The target is the UPAR/Ly6 domain of mouse lymphocyte antigen 6K. The site spans a face of beta strands and the adjoining loops, and the binder is a helical miniprotein of 81 residues.

Target sequence: LTCHVCEAQNSYACSNPSQCPGEKKFCLLAVTRIFERFFYVSKQCTRRCPTPVVSPPSTNPPSEPKEFLIEKPMPFLFYKCCQWDSCNGEGPPTDQL

Starting binder: SRAELRREYLGIANELRGYARELPPGDAREALRLRRELRRWFNRAIPYAGGEGYDRLIRIILRAFRRFFREYFREVRAANQ

Co-folded model of the target and the binder:
Amino acid sequence: LTCHVCEAQNSYACSNPSQCPGEKKFCLLAVTRIFERFFYVSKQCTRRCPTPVVSPPSTNPPSEPKEFLIEKPMPFLFYKCCQWDSCNGEGPPTDQL
Amino acid sequence: SRAELRREYLGIANELRGYARELPPGDAREALRLRRELRRWFNRAIPYAGGEGYDRLIRIILRAFRRFFREYFREVRAANQ
């Protein structure tokens, strides 16, 4: 599994496709507010997804990857966990956070 | 663990209080405001601690907060010299 592993402020504009260690089976995108003018984006490989896994929008495999979103992912503005290569690149438009 | 996360949070909160002690009143009020924001964030995050994925994520975000506050107040301190 290849995931982005990077950090950014006020943007999803970090890209660093990285091969995850074998035990890390998910890509993670988390967005949180630092204070009123900034949000922080973290992209990581993770071993577990504490929320439902996010599925690819265009995948039609015999064994479907899963995609999960939390409607109100406290304490985050947005949080997803997904299982396809580089799936943790973007979240909602930044003006809707 | 929850105890480790709490220790990290408290360290950051104490750093913000430290900034407030050394800066002019306007910047000091901002540091104390950010300390309150951090406490609100942590209070909402801590019930998720103990879940395997949440501890790591909370720690990553706490470290990002600490780095951001250190850079921000370094710039504020430089501007006040």

All structures and binding outcomes here are computed predictions, and none comes from an experiment. Each design mutates the template, meaning the best binder so far, and is compared with it.

## Design 1: positions 45 and 64

What follows from methionine in place of Ala45 in helix 2 and leucine in place of Ala64 in helix 3? The starting binder has no reliable pose, so neither alanine has known contacts.

Predicted affinity stays about level, and the template stands. The pose remains uncertain, leaving no contacts to interpret.

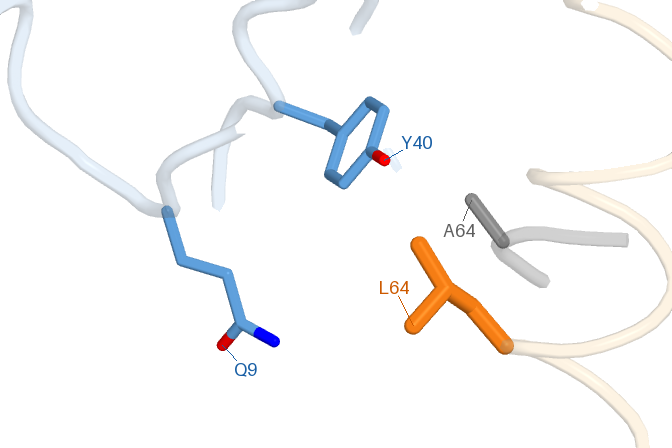
Leucine in place of Ala64 near target Gln9 and Tyr40, with the old side chain gray, the new one orange and target residues blue. The close-ups each come from a single predicted structure, whose polar contacts are dashed; the description keeps to bonds found in a majority of the models.

## Design 2: positions 64 and 68

What about asparagine in place of both Ala64 and Phe68, helix 3 residues with no assignable contacts?

The calculation has no real preference, so neither mutation is kept. These polar side chains also leave the binder without a dependable placement.

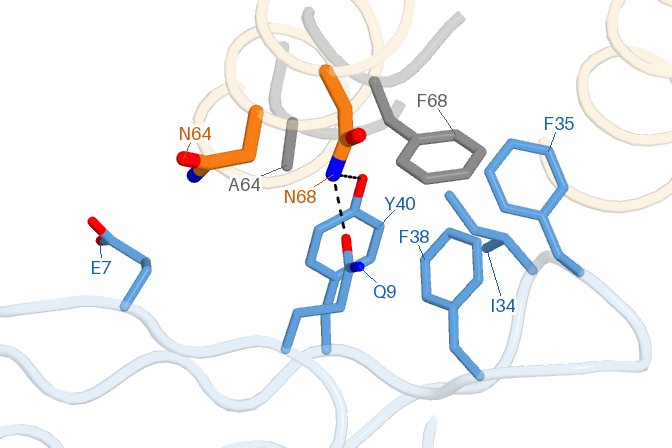
Asparagine in place of Ala64 and Phe68, near target Gln9, Ile34, Phe38 and Tyr40.

## Design 3: position 65

How does threonine in place of Phe65 fare? This helix 3 phenylalanine likewise has no known partner.

Predicted affinity rises, and this becomes the template. A pose emerges in which Thr65 rests against target Ile34. The smaller side chain may let the helix settle where a ring would crowd it.

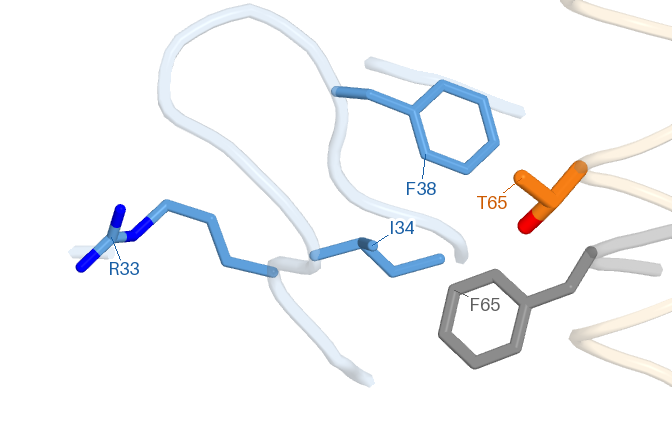
Threonine in place of Phe65, beside target Arg33, Ile34 and Phe38.

## Design 4: position 52

Binder Glu52, early in helix 3, lies against target Arg48 and forms a salt bridge with it. What does methionine in place of Glu52 do?

Binding is expected to be about the same, and glutamate stays. Methionine cannot form a salt bridge and the pose becomes uncertain, so contacts do not explain the even result.

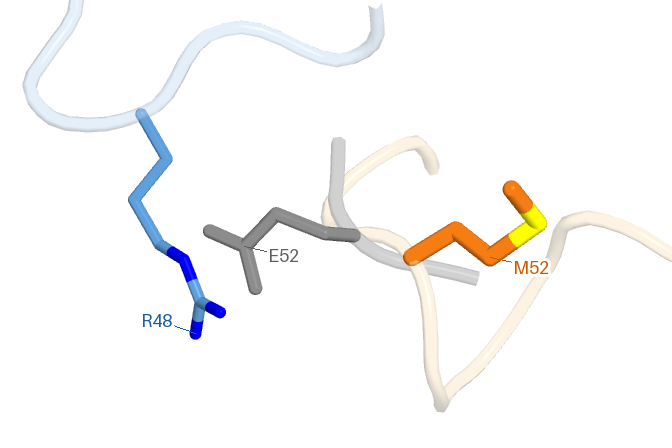
Methionine in place of Glu52, beside target Arg48.

## Design 5: positions 44, 61 and 68

What happens with methionine in place of Arg44, lysine in place of Ile61 and tryptophan in place of Phe68? In helix 2, Arg44 touches target Pro73. In helix 3, Ile61 meets target Thr32, Ile34, Tyr40 and Phe76, while Phe68 meets target Gln9, Phe35 and Phe38.

This is expected to be a far stronger binder, and all three mutations carry forward. In a shifted pose, Met44 touches target Pro75, Lys61 hydrogen-bonds to target Thr32 and the target Arg33 backbone, and Trp68 covers target Ile34 and Phe38. Binder Tyr54 also gains hydrogen bonds to the target's Tyr79 and Thr51 backbone. A polar anchor and a broader ring plausibly help, but their contributions cannot be separated.

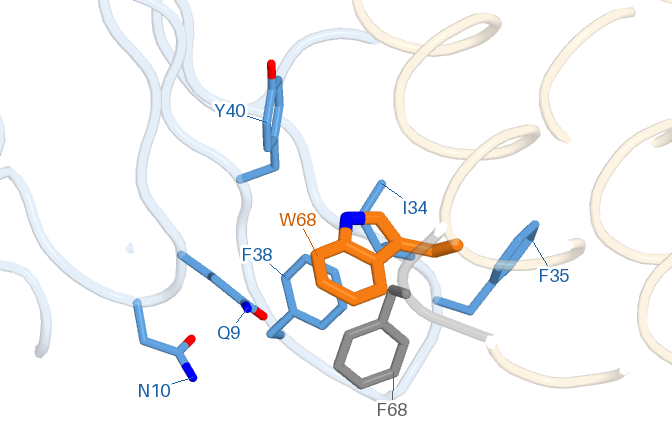
Tryptophan in place of Phe68, near target Gln9, Ile34, Phe35 and Phe38.

## Design 6: positions 51 and 54

How do glutamate in place of Gly51 and methionine in place of Tyr54 compare with the template? The loop glycine has no lasting contact, while the helix 3 tyrosine touches target Pro50, Phe76 and Tyr79 and hydrogen-bonds to target Thr51 and Tyr79.

Predicted affinity hardly moves, and the template is unchanged. Glu51 grazes target Thr51, and Met54 retains only target Phe76. New contacts from binder Tyr48 to target Val53, Val54 and Pro56 may offset the losses.

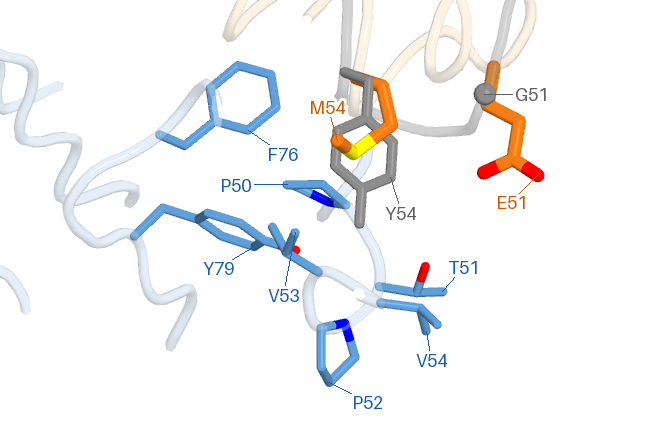
Methionine in place of Tyr54 and glutamate in place of Gly51, near target Pro50, Thr51, Phe76 and Tyr79.

## Design 7: position 60

Binder Ile60, in helix 3, sits against target Tyr40 and Ser42. What comes of arginine in place of Ile60?

The calculation strongly disfavors it, so isoleucine stays. No reliable pose remains, perhaps because a long, charged side chain fits poorly against these strands.

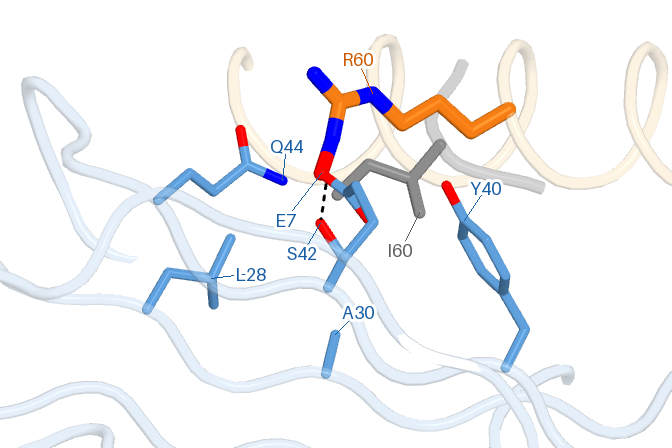
Arginine in place of Ile60, near target Leu28, Tyr40, Ser42 and Gln44.

## Design 8: position 34

What is the effect of methionine in place of Leu34, a helix 2 residue touching target Phe35?

The design is expected to be a stronger binder and becomes the template. Met34 touches the same ring, while binder Leu38 loses it and binder Arg33 loses a salt bridge to target Glu36. Flexible methionine may fit the ring better, though the contacts alone do not explain the gain.

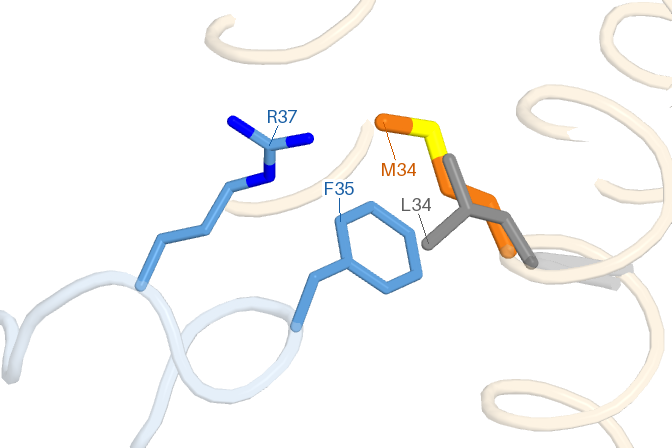
Methionine in place of Leu34, beside target Phe35 and Arg37.

## Design 9: positions 44 and 48

In helix 2, Met44 grazes target Pro75, and Tyr48 lies on target Pro75 and Phe76. What about arginine in place of Met44 with asparagine in place of Tyr48?

The pair is favored by the calculation and carried forward. The restored Arg44 rests on target Pro75, while Asn48 meets target Pro52 and makes a backbone-to-backbone hydrogen bond with target Val53. That bond may secure the loop, although neither mutation is tested alone.

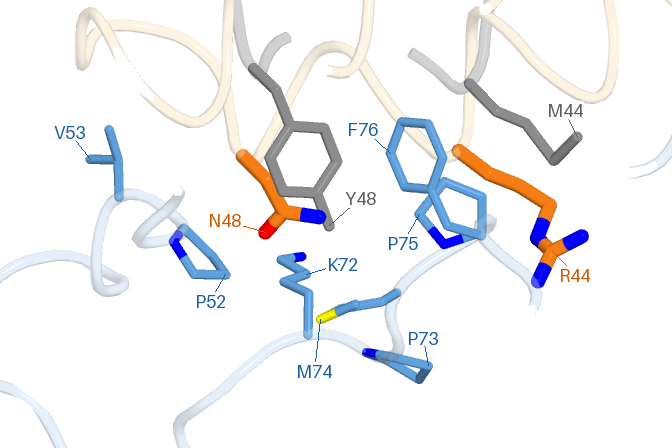
Asparagine in place of Tyr48 and arginine in place of Met44, near target Pro52, Val53, Pro75 and Phe76.

## Design 10: positions 48 and 54

What do valine in place of Asn48 and serine in place of Tyr54 bring? The asparagine engages target Pro52 and Val53, and the tyrosine touches target Thr51, Pro52 and Phe76.

Predicted affinity falls, and both are dropped. Val48 contacts target Pro75 and lacks the backbone bond, while Ser54 only brushes target Pro50 and Thr51. A looser hold on this proline-rich loop is a likely cause.

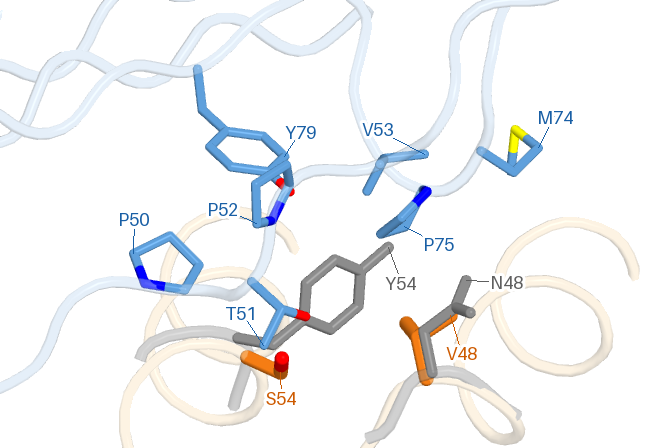
Serine in place of Tyr54 and valine in place of Asn48, near target Pro50, Thr51, Val53 and Pro75.

## Design 11: position 67

Binder Arg67, in helix 3, forms a salt bridge with target Glu7 and a hydrogen bond with target Tyr40. How does tyrosine in place of Arg67 fare?

A weaker binder is expected, so arginine remains. Tyr67 finds no lasting partner, which suggests that arginine's charge and reach matter here.

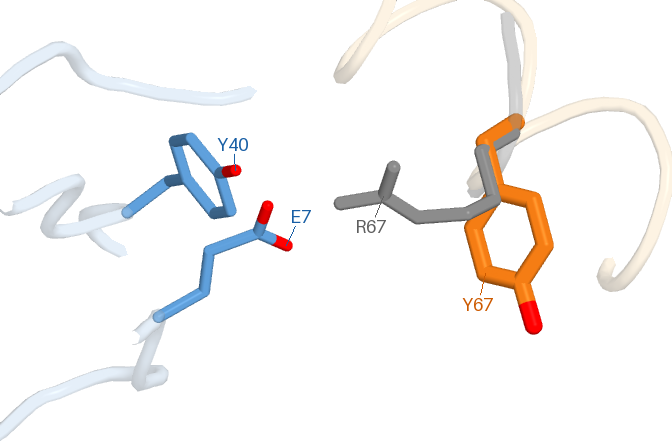
Tyrosine in place of Arg67, beside target Glu7 and Tyr40.

## Design 12: position 33

Binder Arg33, in helix 2, has no persistent contact in this template. Does tryptophan in place of Arg33 change anything?

Predicted affinity is essentially unchanged, and the mutation is set aside. Trp33 reaches target Phe35, but binder Arg44 leaves target Pro75, among other shifts. Gains and losses may cancel.

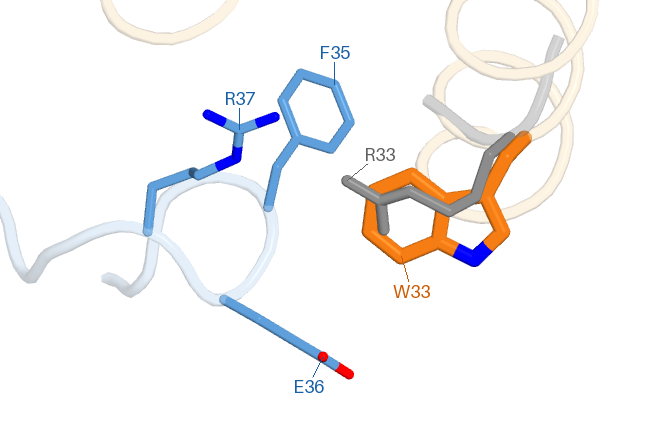
Tryptophan in place of binder Arg33, near target Phe35, Glu36 and Arg37.

## Design 13: positions 16 and 37

What results from isoleucine in place of Leu16 and valine in place of Glu37? Leu16, in helix 1, skims target Phe35. Glu37, in helix 2, rests on that ring, close to the like charge of target Glu36.

The calculation disfavors the pair, and the template stands. Both new residues touch target Phe35, and Val37 also meets target Glu36. Removing a repulsion looks helpful, so the local contacts do not explain the decline, though binder Tyr72 does lose target Arg37.

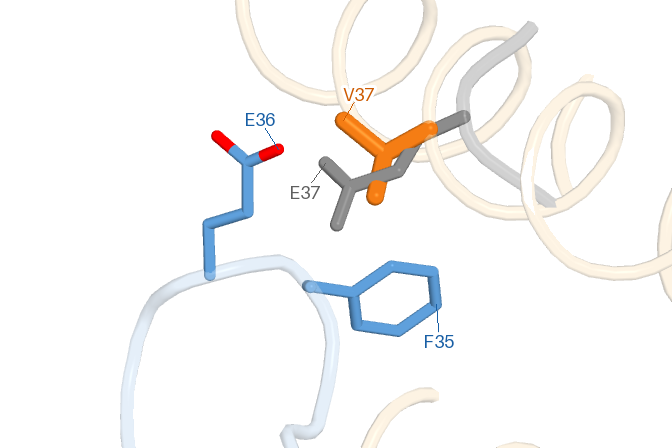
Valine in place of Glu37, beside target Phe35 and Glu36.

## Design 14: position 52

Binder Glu52 now forms a salt bridge with target Arg47 and leans on target Arg48. What about aspartate in place of Glu52?

Predicted affinity falls, so glutamate is retained. Asp52 keeps the salt bridge but loses target Arg48. Since the longer, neutral methionine is tolerated in an earlier template, reach may matter more than charge alone.

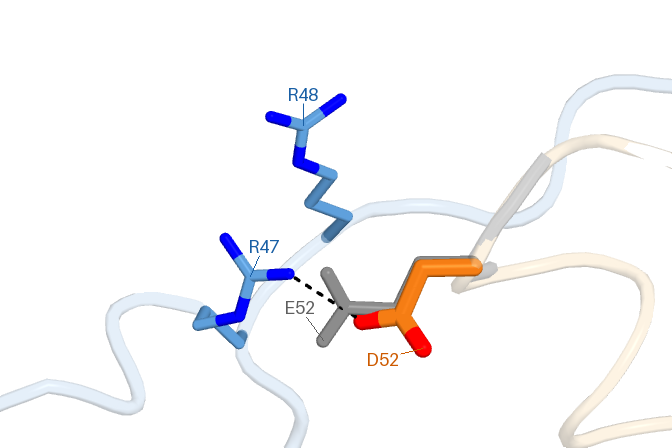
Aspartate in place of Glu52, beside target Arg47 and Arg48.

## Design 15: positions 54, 61 and 65

How does the binder fare with methionine in place of Tyr54 and isoleucine in place of both Lys61 and Thr65? Tyr54 touches target Thr51, Pro52 and Phe76, Lys61 hydrogen-bonds to target Thr32 and Arg33, and Thr65 touches target Phe35.

It is expected to be a far weaker binder, and nothing is kept. The pose shifts, putting Met54 on target Met74 and Phe76, Ile61 on target Tyr40 and Phe76, and Ile65 on target Ile34 and Phe38. Met54 is tolerated in design 6, so suspicion falls on the lost lysine hydrogen bonds or extra bulk at 65, without isolating either.

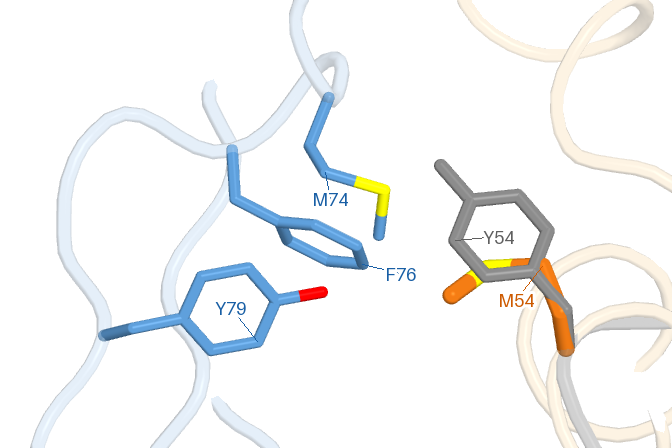
Methionine in place of Tyr54, with the old binder laid onto the new pose, near target Met74, Phe76 and Tyr79.

## Design 16: positions 44 and 61

What happens with tyrosine in place of Arg44 and glutamine in place of Lys61? The arginine lies on target Pro75, and the lysine bonds to the target's Thr32 and Arg33 backbone.

Predicted affinity falls sharply, leaving the template as it is. The binder can no longer be placed reliably. Shorter, uncharged glutamine may fail to reproduce lysine's bonds, though the tyrosine could also be responsible.

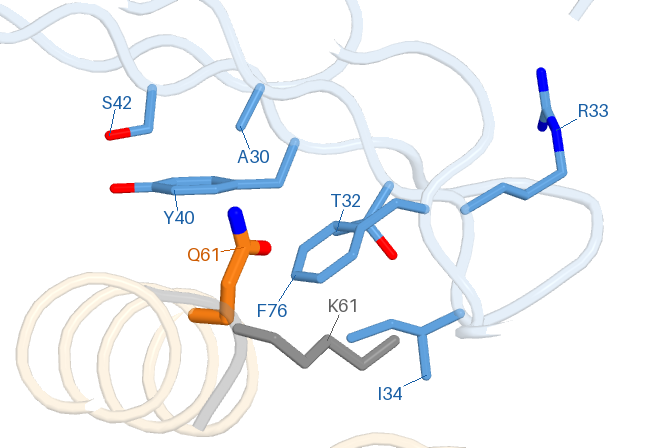
Glutamine in place of Lys61, near target Thr32, Arg33, Tyr40 and Phe76.

## Design 17: positions 41, 53 and 68

What follows from threonine in place of Trp41, methionine in place of Gly53 and glutamate in place of Trp68? Trp41, in helix 2, covers target Pro75 and Phe76 and hydrogen-bonds to the proline's backbone. In helix 3, Gly53 skims target Arg48, Cys49 and Pro50, and Trp68 contacts target Ile34, Phe35, Arg37 and Phe38.

The design is heavily disfavored by the calculation and discarded. It has no dependable pose. Losing two large rings probably strips away much of the nonpolar interface, and crowding at 53 may contribute.

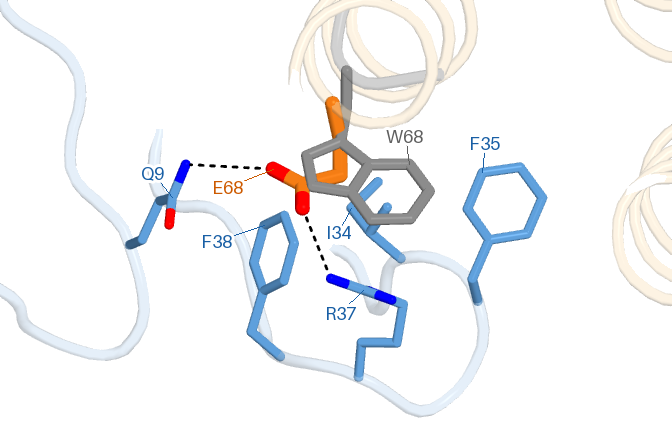
Glutamate in place of Trp68, near target Ile34, Phe35, Arg37 and Phe38.

## Design 18: positions 45, 57 and 68

What about isoleucine in place of both Ala45 and Leu57, with phenylalanine in place of Trp68? Ala45 touches target Pro75, and Leu57, in helix 3, nestles among target Leu28, Pro50, Phe76 and Tyr79. Trp68 covers target Ile34, Phe35, Arg37 and Phe38.

A much weaker binder is predicted, and the template stays. Ile45 only grazes target Ile70, Ile57 trades target Phe76 for Ile70, and Phe68 misses target Phe35. Binder Trp41 also loses target Pro75. All three mutations preserve nonpolar character, so shape is the likely problem, though no single one can be blamed.

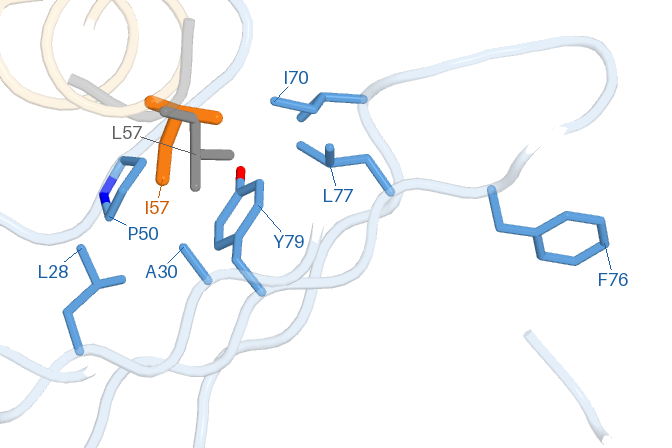
Isoleucine in place of Leu57, near target Leu28, Pro50, Ile70, Phe76 and Tyr79.

## What the predictions favor

The best binder overall is design 9: SRAELRREYLGIANELRGYARELPPGDAREALRMRRELRRWFNRAIPNAGGEGYDRLIRIKLRATRRWFREYFREVRAANQ

It is expected to be a far stronger binder than the start, and its interface is modelled with confidence. It differs from the start by carrying Met34, Asn48, Lys61, Thr65 and Trp68.

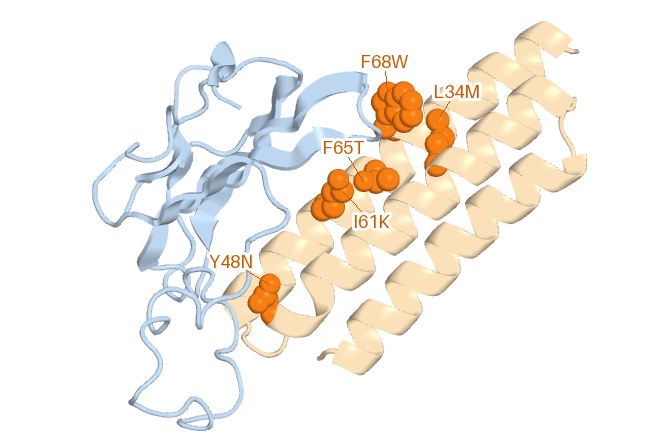
The whole final complex, with the target pale blue, the binder pale orange and side chains that differ from the start as orange spheres.

The predictions favor closely fitted nonpolar contacts from helices 2 and 3. Around target Phe35, single mutations support methionine over leucine at binder position 34 and threonine over phenylalanine at 65. Combined mutations suggest keeping Trp68 on the same patch, and Trp41, Ala45 and Leu57 around target Pro75 and Phe76.

The preferred polar side chains have reach: binder Arg67 toward target Glu7, and binder Glu52 toward target Arg47 and Arg48. Grouped mutations also point to binder Lys61 for hydrogen bonds with target Thr32 and Arg33, and to Asn48 and a sizeable residue at 54 against the target loop around Pro52.

The calculation argues against arginine at 60, tyrosine at 67 and aspartate at 52. It also disfavors every combination tried that replaces Lys61 or Trp68, even one in which each mutation looks conservative.